# Substitutions in a minibinder against an Acetatifactor hydrolase

The target is D-(-)-3-hydroxybutyrate oligomer hydrolase from Acetatifactor, or possibly one domain of it.

Target sequence: MNGRIKRRVRRFICTALAAMFLVSAPCTQALAAEADTGYEEVQVLEASVYALPVDENTPSLQTVFGNCFISISGSDSGMLVEIQTESFGVSSVIGVKDIKIQKKVWYGWQTVATSSGGEVSGVSRMGCSILYEGAEKGETYKITCVHYANVNEYKEGTGDTGAFVYNY

Starting binder: MSEKELSKILKLNIRGEWIEVPEDELMDKLRELLEKYGNQTVTREDGRKIQVKSDDGILKIIFFI

The two are predicted to dock like this:
Amino acid sequence: MNGRIKRRVRRFICTALAAMFLVSAPCTQALAAEADTGYEEVQVLEASVYALPVDENTPSLQTVFGNCFISISGSDSGMLVEIQTESFGVSSVIGVKDIKIQKKVWYGWQTVATSSGGEVSGVSRMGCSILYEGAEKGETYKITCVHYANVNEYKEGTGDTGAFVYNY
Amino acid sequence: MSEKELSKILKLNIRGEWIEVPEDELMDKLRELLEKYGNQTVTREDGRKIQVKSDDGILKIIFFI
């Protein structure tokens, strides 16, 4: 509905700049900018995955999982997403998968980035770090993932930030 | 007169008190709390927690399962 918006594409000096590098690239960029429809190519993000030291403050529960979370912050390069999976006891595998970043659009949620995450063996706590460079200030996002661990048996838990406005 | 508010209203427990925060003001509210009270944990209506803290001067928001 509101995707047809940007009239300033018509006056594009940016096309002239692209000509400075060679003519073949500018037209594609102009078309993408003209589209301004909320349709974005889904980015497949590289994840940094690492073991974390034991956190002695983790409460003891009757579930496999300790503190699992999705953390959001901003950087000069975009939205920084850090995800933690923690288990009660050392896991043969512990990780995060099916990471999805969605942007609110007029028809619902559009997936704008994904990551397969990763896992670590032989620890009770792991982290996963992702940078989403396409994040736009003022837009509404939601991030979901699947936390998993195998202490005595394999278990999964769903992570979901709910909607938030990215304002960095 | 009816308004088409696009912003959903969130109910958050902040320091023991339930307050309503527009969805598009969540980040600003959490930043305000951090500045006023330091690191805070707020509770969403469904019981899940959000923690806010400063990491090297940058606002970090942590959504617990």

Every structure here is a model, and every effect on binding comes from computation rather than experiment.

1. The first variant makes the substitution I62H in the binder's last strand, where I62 packs against target F69 and S71. It ranks higher than the starting design and becomes the reference, the design on which later variants are built and judged. Histidine keeps both neighbors and adds a hydrogen bond to S71. Its flat ring probably fits this partly aromatic, partly polar patch better than a branched side chain does.

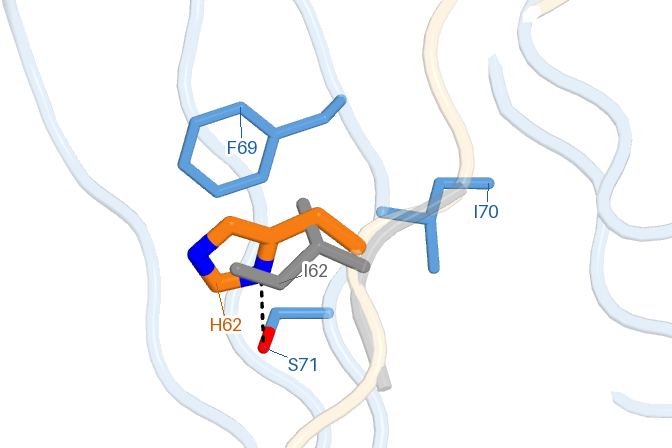
I62H beside target F69, I70 and S71, with the old side chain in gray, the new one in orange and target residues in blue. Dashes in these pictures mark polar contacts in a single prediction; a bond that most other predictions lack is treated as absent in the text.

2. Two places along the strand, F64 rests on target N67 and F69. The substitution F64W is predicted to be strongly deleterious, so phenylalanine stays. Tryptophan touches the same residues, and the contacts alone do not explain the drop. Its larger double ring may be awkward to accommodate.

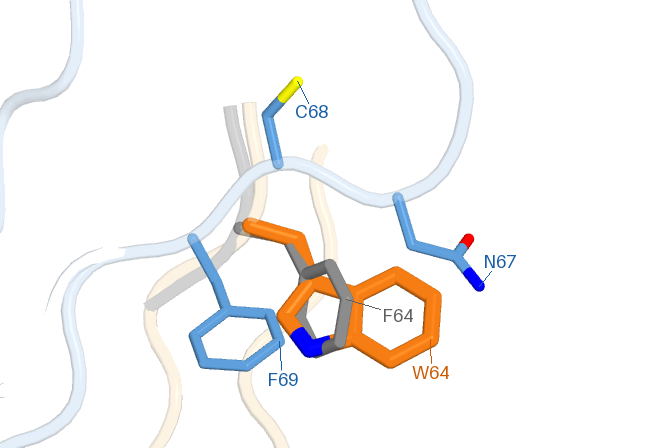
F64W with target N67, C68 and F69.

3. F64Q puts a flexible amide in place of the ring that lies on target N67 and F69. This variant ranks lower and is dropped. Glutamine hydrogen bonds to N67 but no longer packs on F69, which suggests that a polar contact is poor compensation for the aromatic surface.

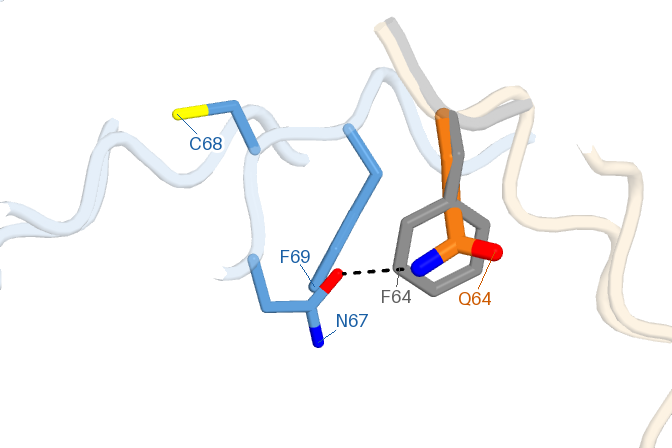
F64Q with target N67, C68 and F69.

4. Binder F63 pairs its backbone with target I70 and packs its ring against I72 and T161. Adding a hydroxyl through F63Y is predicted to be deleterious, and the reference is unchanged. Tyrosine keeps those contacts, but elsewhere binder D28 loses its hydrogen bond to target N167 and binder K60 comes away from target S73. The hydroxyl may sit poorly in this partly nonpolar site and nudge the rest of the interface.

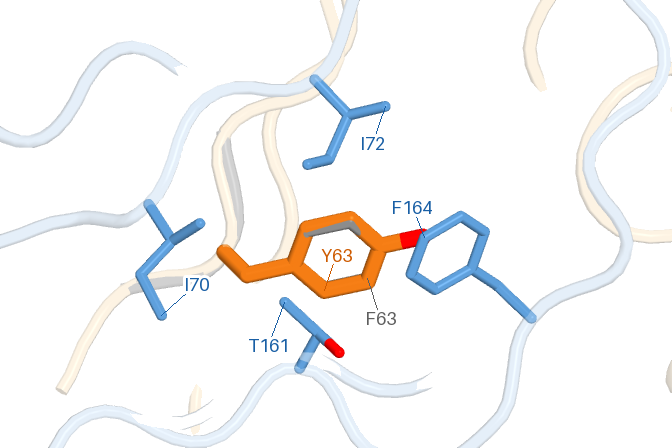
F63Y with target I70, I72, T161 and F164.

5. This variant combines D28T and F64V. D28, in the binder's second helix, hydrogen bonds to target N167, while F64 covers target N67 and F69. The pair ranks lower and neither substitution is kept. T28 only grazes N167, and V64 makes scant contact with N67, C68 and F69, although binder F63 gains packing on target F164. Both new side chains seem to reach their partners poorly, and the cost cannot be assigned to either alone.

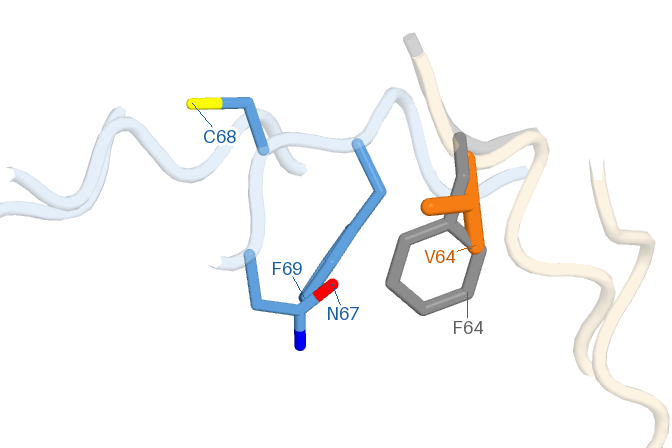
F64V with target N67, C68 and F69.

6. F64Y adds a hydroxyl to the ring that packs on target N67 and F69. The change is predicted to be neutral, and the reference keeps F64. Tyrosine packs on the same residues. Set beside tryptophan and glutamine, it suggests that this site prefers a single six-membered ring and, unlike position 63, has room for a hydroxyl.

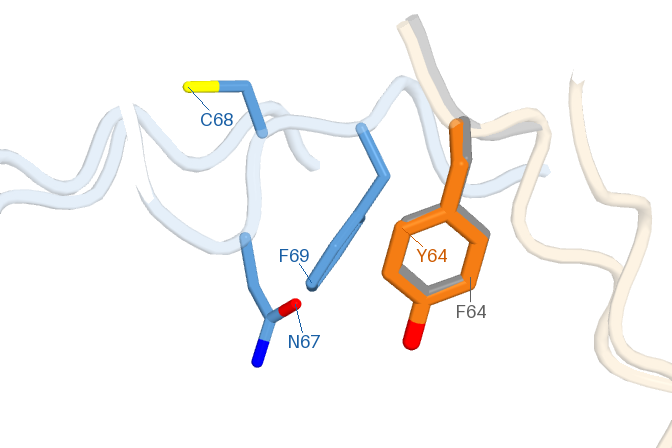
F64Y with target N67, C68 and F69.

7. I14V, in the binder's first strand, comes together with L33I, in its second helix. Neither original residue has a lasting contact with the target. The variant ranks higher, and both substitutions enter the reference. The new residues also stay clear of the target, and binder R44 loses a hydrogen bond to the backbone of target D160, so the contacts do not account for the gain. Altered packing within the binder is one possibility, with no way to say which substitution matters.

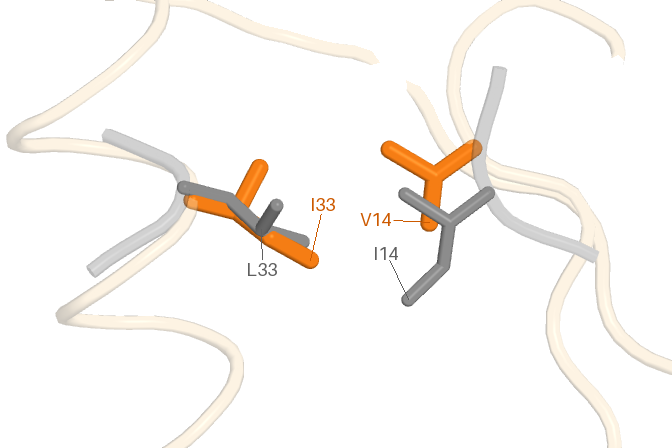
I14V and L33I, with no target residue near enough to be drawn.

8. L26, in the second helix, only brushes target A163. With L26K the design ranks much lower, and leucine is retained. The binder shifts on the target, with K26 hydrogen bonding to N167 and the backbone of V165, and binder R48 forming a salt bridge with target D160. Meanwhile binder E23, M27 and D28 lose their contacts with target A163, Y166 and N167, respectively. Leucine may help seat the helix in a way that a charged side chain cannot, even one that finds new partners.

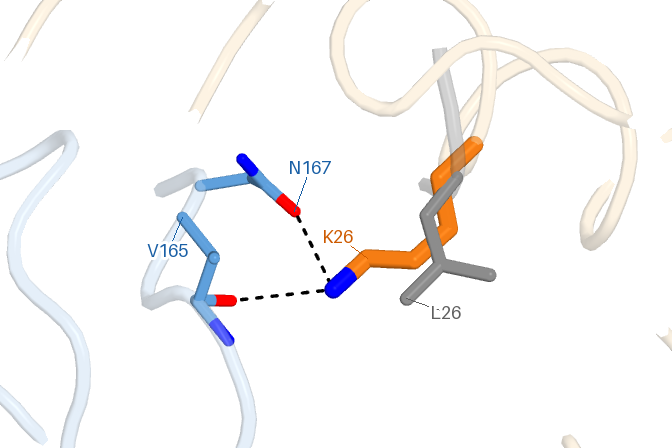
L26K with target V165 and N167, the old binder laid onto the new pose.

9. H62 packs on target F69 and S71 and hydrogen bonds to the serine. H62I restores the starting residue, now alongside V14 and I33. The reversal is predicted to be deleterious, so histidine remains. Isoleucine here packs only on F69, supporting the idea that the ring covers the patch more fully.

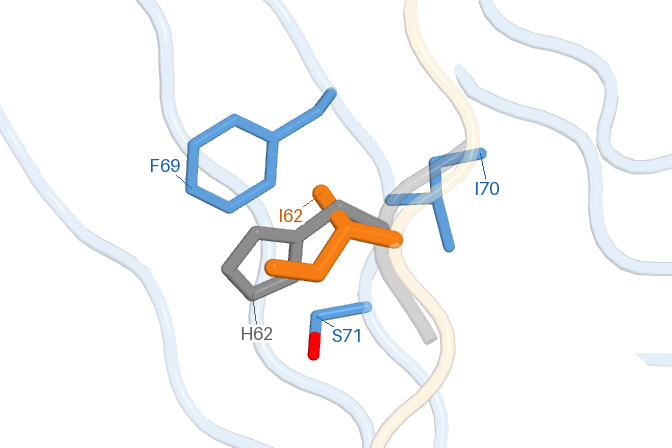
H62I with target F69, I70 and S71.

10. F63Y and F64E change adjacent rings, the first lying on target I72 and T161 and the second on target N67 and F69. The variant ranks far lower and is discarded. In the shifted pose, Y63 pairs its backbone with target C68 instead of I70, packs on C68, F69, I70, H147 and G159, and hydrogen bonds to H147. E64 has no steady partner, and binder E23, D28 and I58 lose target contacts too. The strand appears to have slipped out of register. Since F63Y alone keeps its pairing with I70, losing the ring at 64 probably contributes.

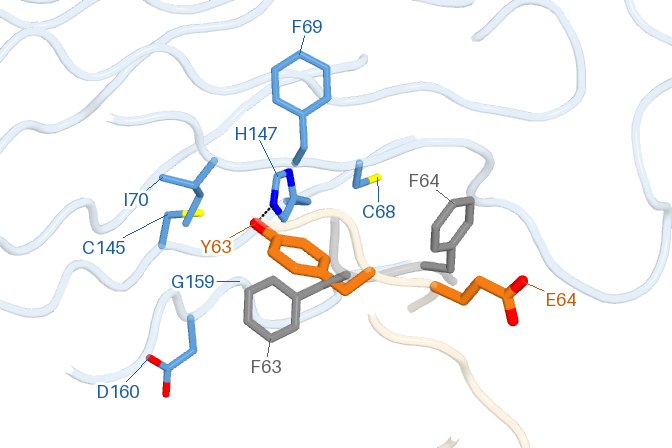
F63Y and F64E with target C68, F69, I70, H147 and G159, the old binder laid onto the new pose.

11. H62F replaces the histidine that packs on target F69 and S71, and hydrogen bonds to S71, with a nonpolar ring. It ranks about level with the reference, which keeps H62. Phenylalanine packs on both residues without the side-chain hydrogen bond, while the backbone of binder I61 gains one to S71. The histidine's bond thus looks dispensable, and a flat ring is the likelier advantage over isoleucine.

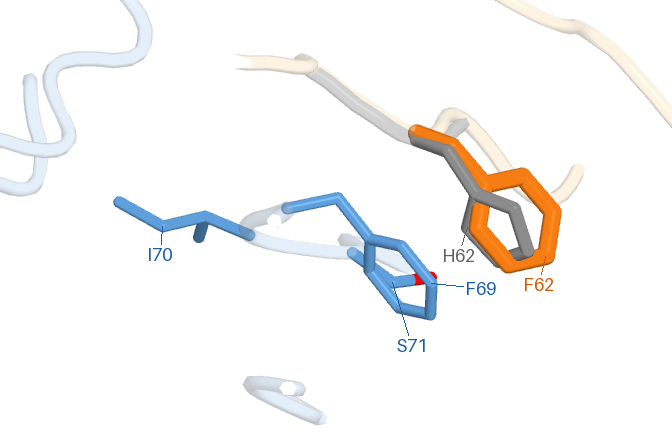
H62F with target F69, I70 and S71.

12. Binder I61 pairs backbone to backbone with target I72. I61V, which trims a methyl group, is predicted to be beneficial and is carried into the reference. Valine preserves the pairing, and the differences appear in the second helix. Binder R31 trades its hydrogen bond to the backbone of target N167 for one to that residue's side chain, and binder M27 stops packing on target Y166 and N167. The smaller side chain may let helix and strand settle more comfortably, though the contacts give no clear reason.

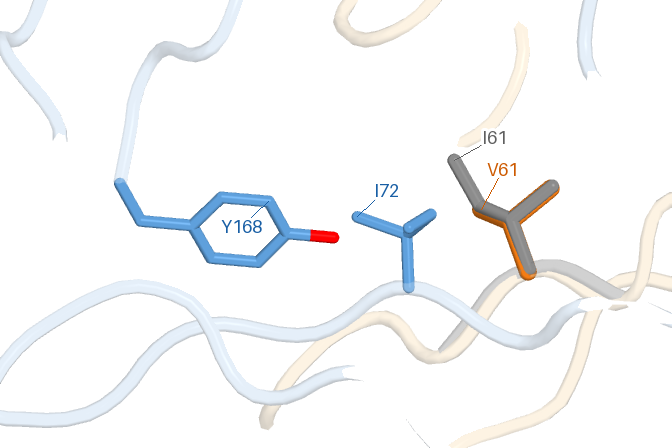
I61V with target I72 and Y168.

13. F63I and F64I put branched aliphatic side chains where rings pack on target I72 and T161, and on target N67 and F69. Together they are predicted to be strongly deleterious, and both phenylalanines stay. I63 keeps the backbone pairing with I70 and the packing on T161 but loses I72, while I64 scarcely reaches its neighbors. Binder M27 also comes off target Y168, and binder I65 off target G157 and T158. Hydrophobicity alone seems insufficient across these positions, though their separate shares are unknown.

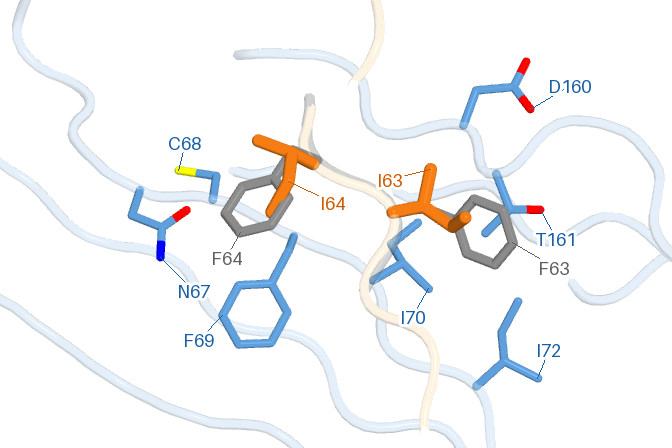
F63I and F64I with target N67, F69, I70, I72 and T161.

14. D28I is paired with F63E, changing the aspartate that hydrogen bonds to target N167 and the ring that lies on target I72 and T161. This variant ranks much lower and is set aside. The model cannot place the binder reliably, so there are no new contacts to interpret. A charge beside the nonpolar I72 is a plausible cause, but neither substitution is tested alone.

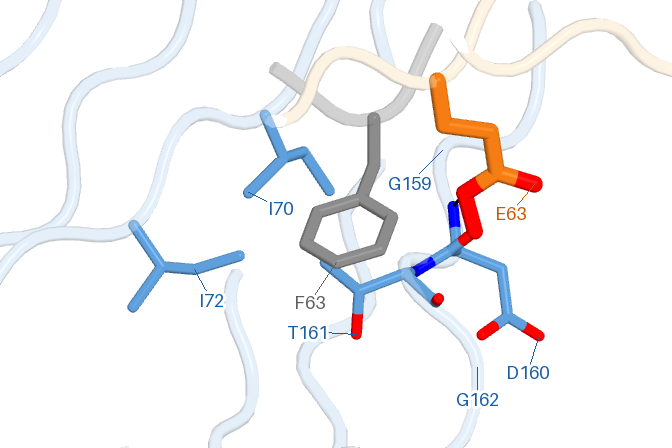
F63E with target I70, I72, D160 and T161.

15. D28Y puts an aromatic residue in place of the aspartate bonded to target N167. The predicted effect is neutral, and D28 remains. Tyrosine packs against N167 instead of hydrogen bonding to it, so this position apparently accepts either kind of contact.

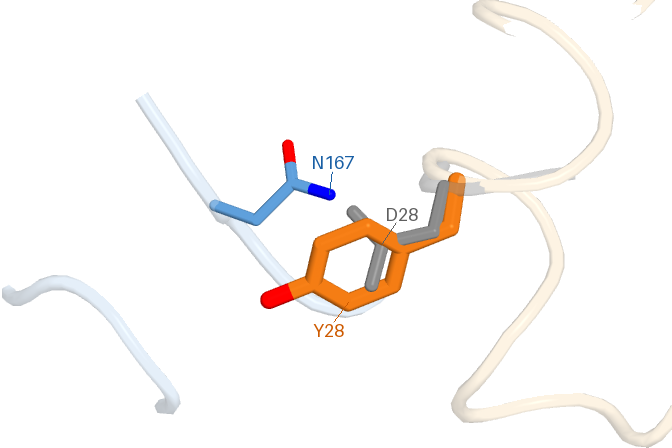
D28Y with target N167.

16. E23 lies in a binder loop and packs on target A163. Reversing its charge with E23K leaves the ranking essentially unchanged, and the substitution is not adopted. Lysine makes no persistent contact with the target, suggesting that the touch on A163 contributes little.

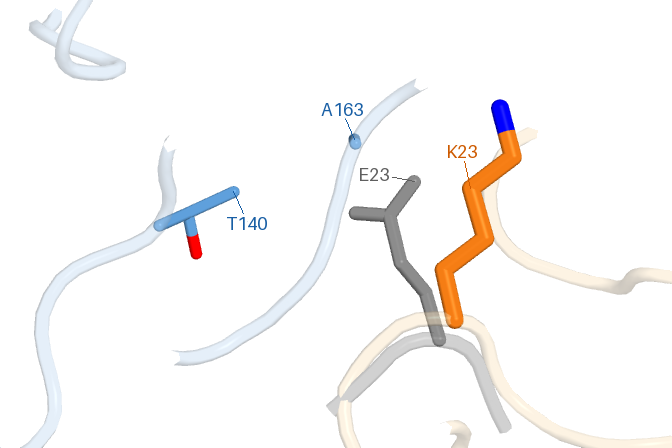
E23K with target T140 and A163.

17. The binder's C-terminal I65 pairs its backbone with target C68 and packs on C68, G157 and T158. I65V is predicted to be neutral, so isoleucine stays. Valine keeps the pairing and packing with C68 but no longer reaches G157 or T158. Those outer contacts appear to be expendable.

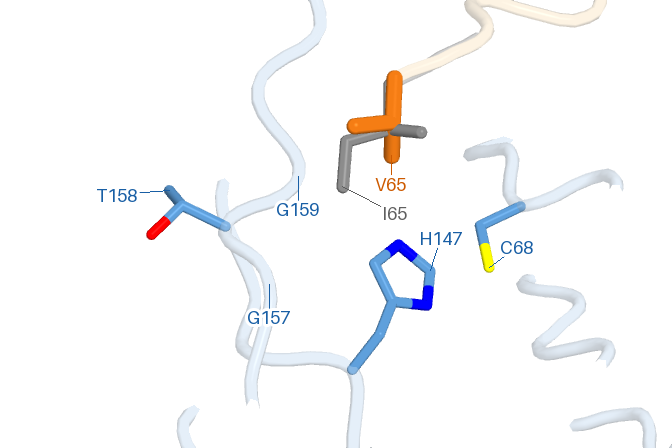
I65V with target C68, H147, G157 and T158.

The best design overall is the reference from variant 12, carrying I14V, L33I, I61V and I62H. It ranks far higher than the starting design, and its interface is predicted with confidence.

Final binder: MSEKELSKILKLNVRGEWIEVPEDELMDKLREILEKYGNQTVTREDGRKIQVKSDDGILKVHFFI

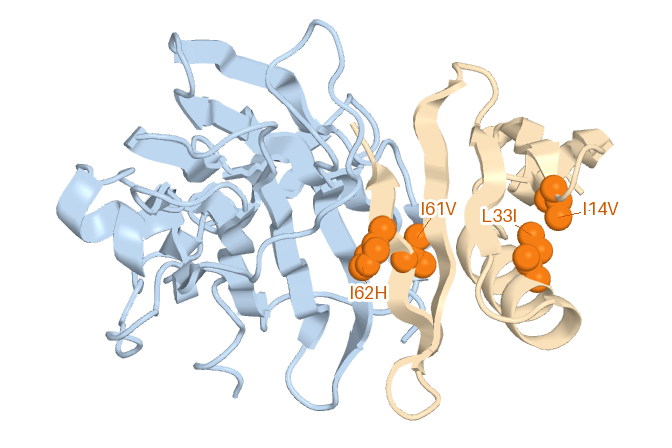
The final complex, with the target in pale blue, the binder in pale orange and the side chains that differ from the start as orange spheres.

Against this target, the predictions favor a binder strand that runs along the target's own, with the backbones of binder 61, 63 and 65 pairing with target I72, I70 and C68. Rings carry the middle of that strand. Position 62 favors histidine or phenylalanine over target F69 and S71. Position 63 favors phenylalanine against I72 and T161, where even tyrosine ranks lower. Position 64 takes phenylalanine or tyrosine over N67 and F69. Valine is preferred to isoleucine at 61, and either serves at 65.

Around this core, the modelled binder places M27, I58 and L59 on target Y168, D28 and R31 at target N167, K60 in a salt bridge with target E82, and R44 and R48 at the backbone of target T161 and D160. Of these, only position 28 is varied, and it tolerates tyrosine, much as nearby position 23 tolerates lysine. The predictions argue against tryptophan or glutamine at 64, against replacing the rings at 63 and 64 with branched or acidic residues, and against lysine at 26, where leucine seems to matter despite hardly meeting the target.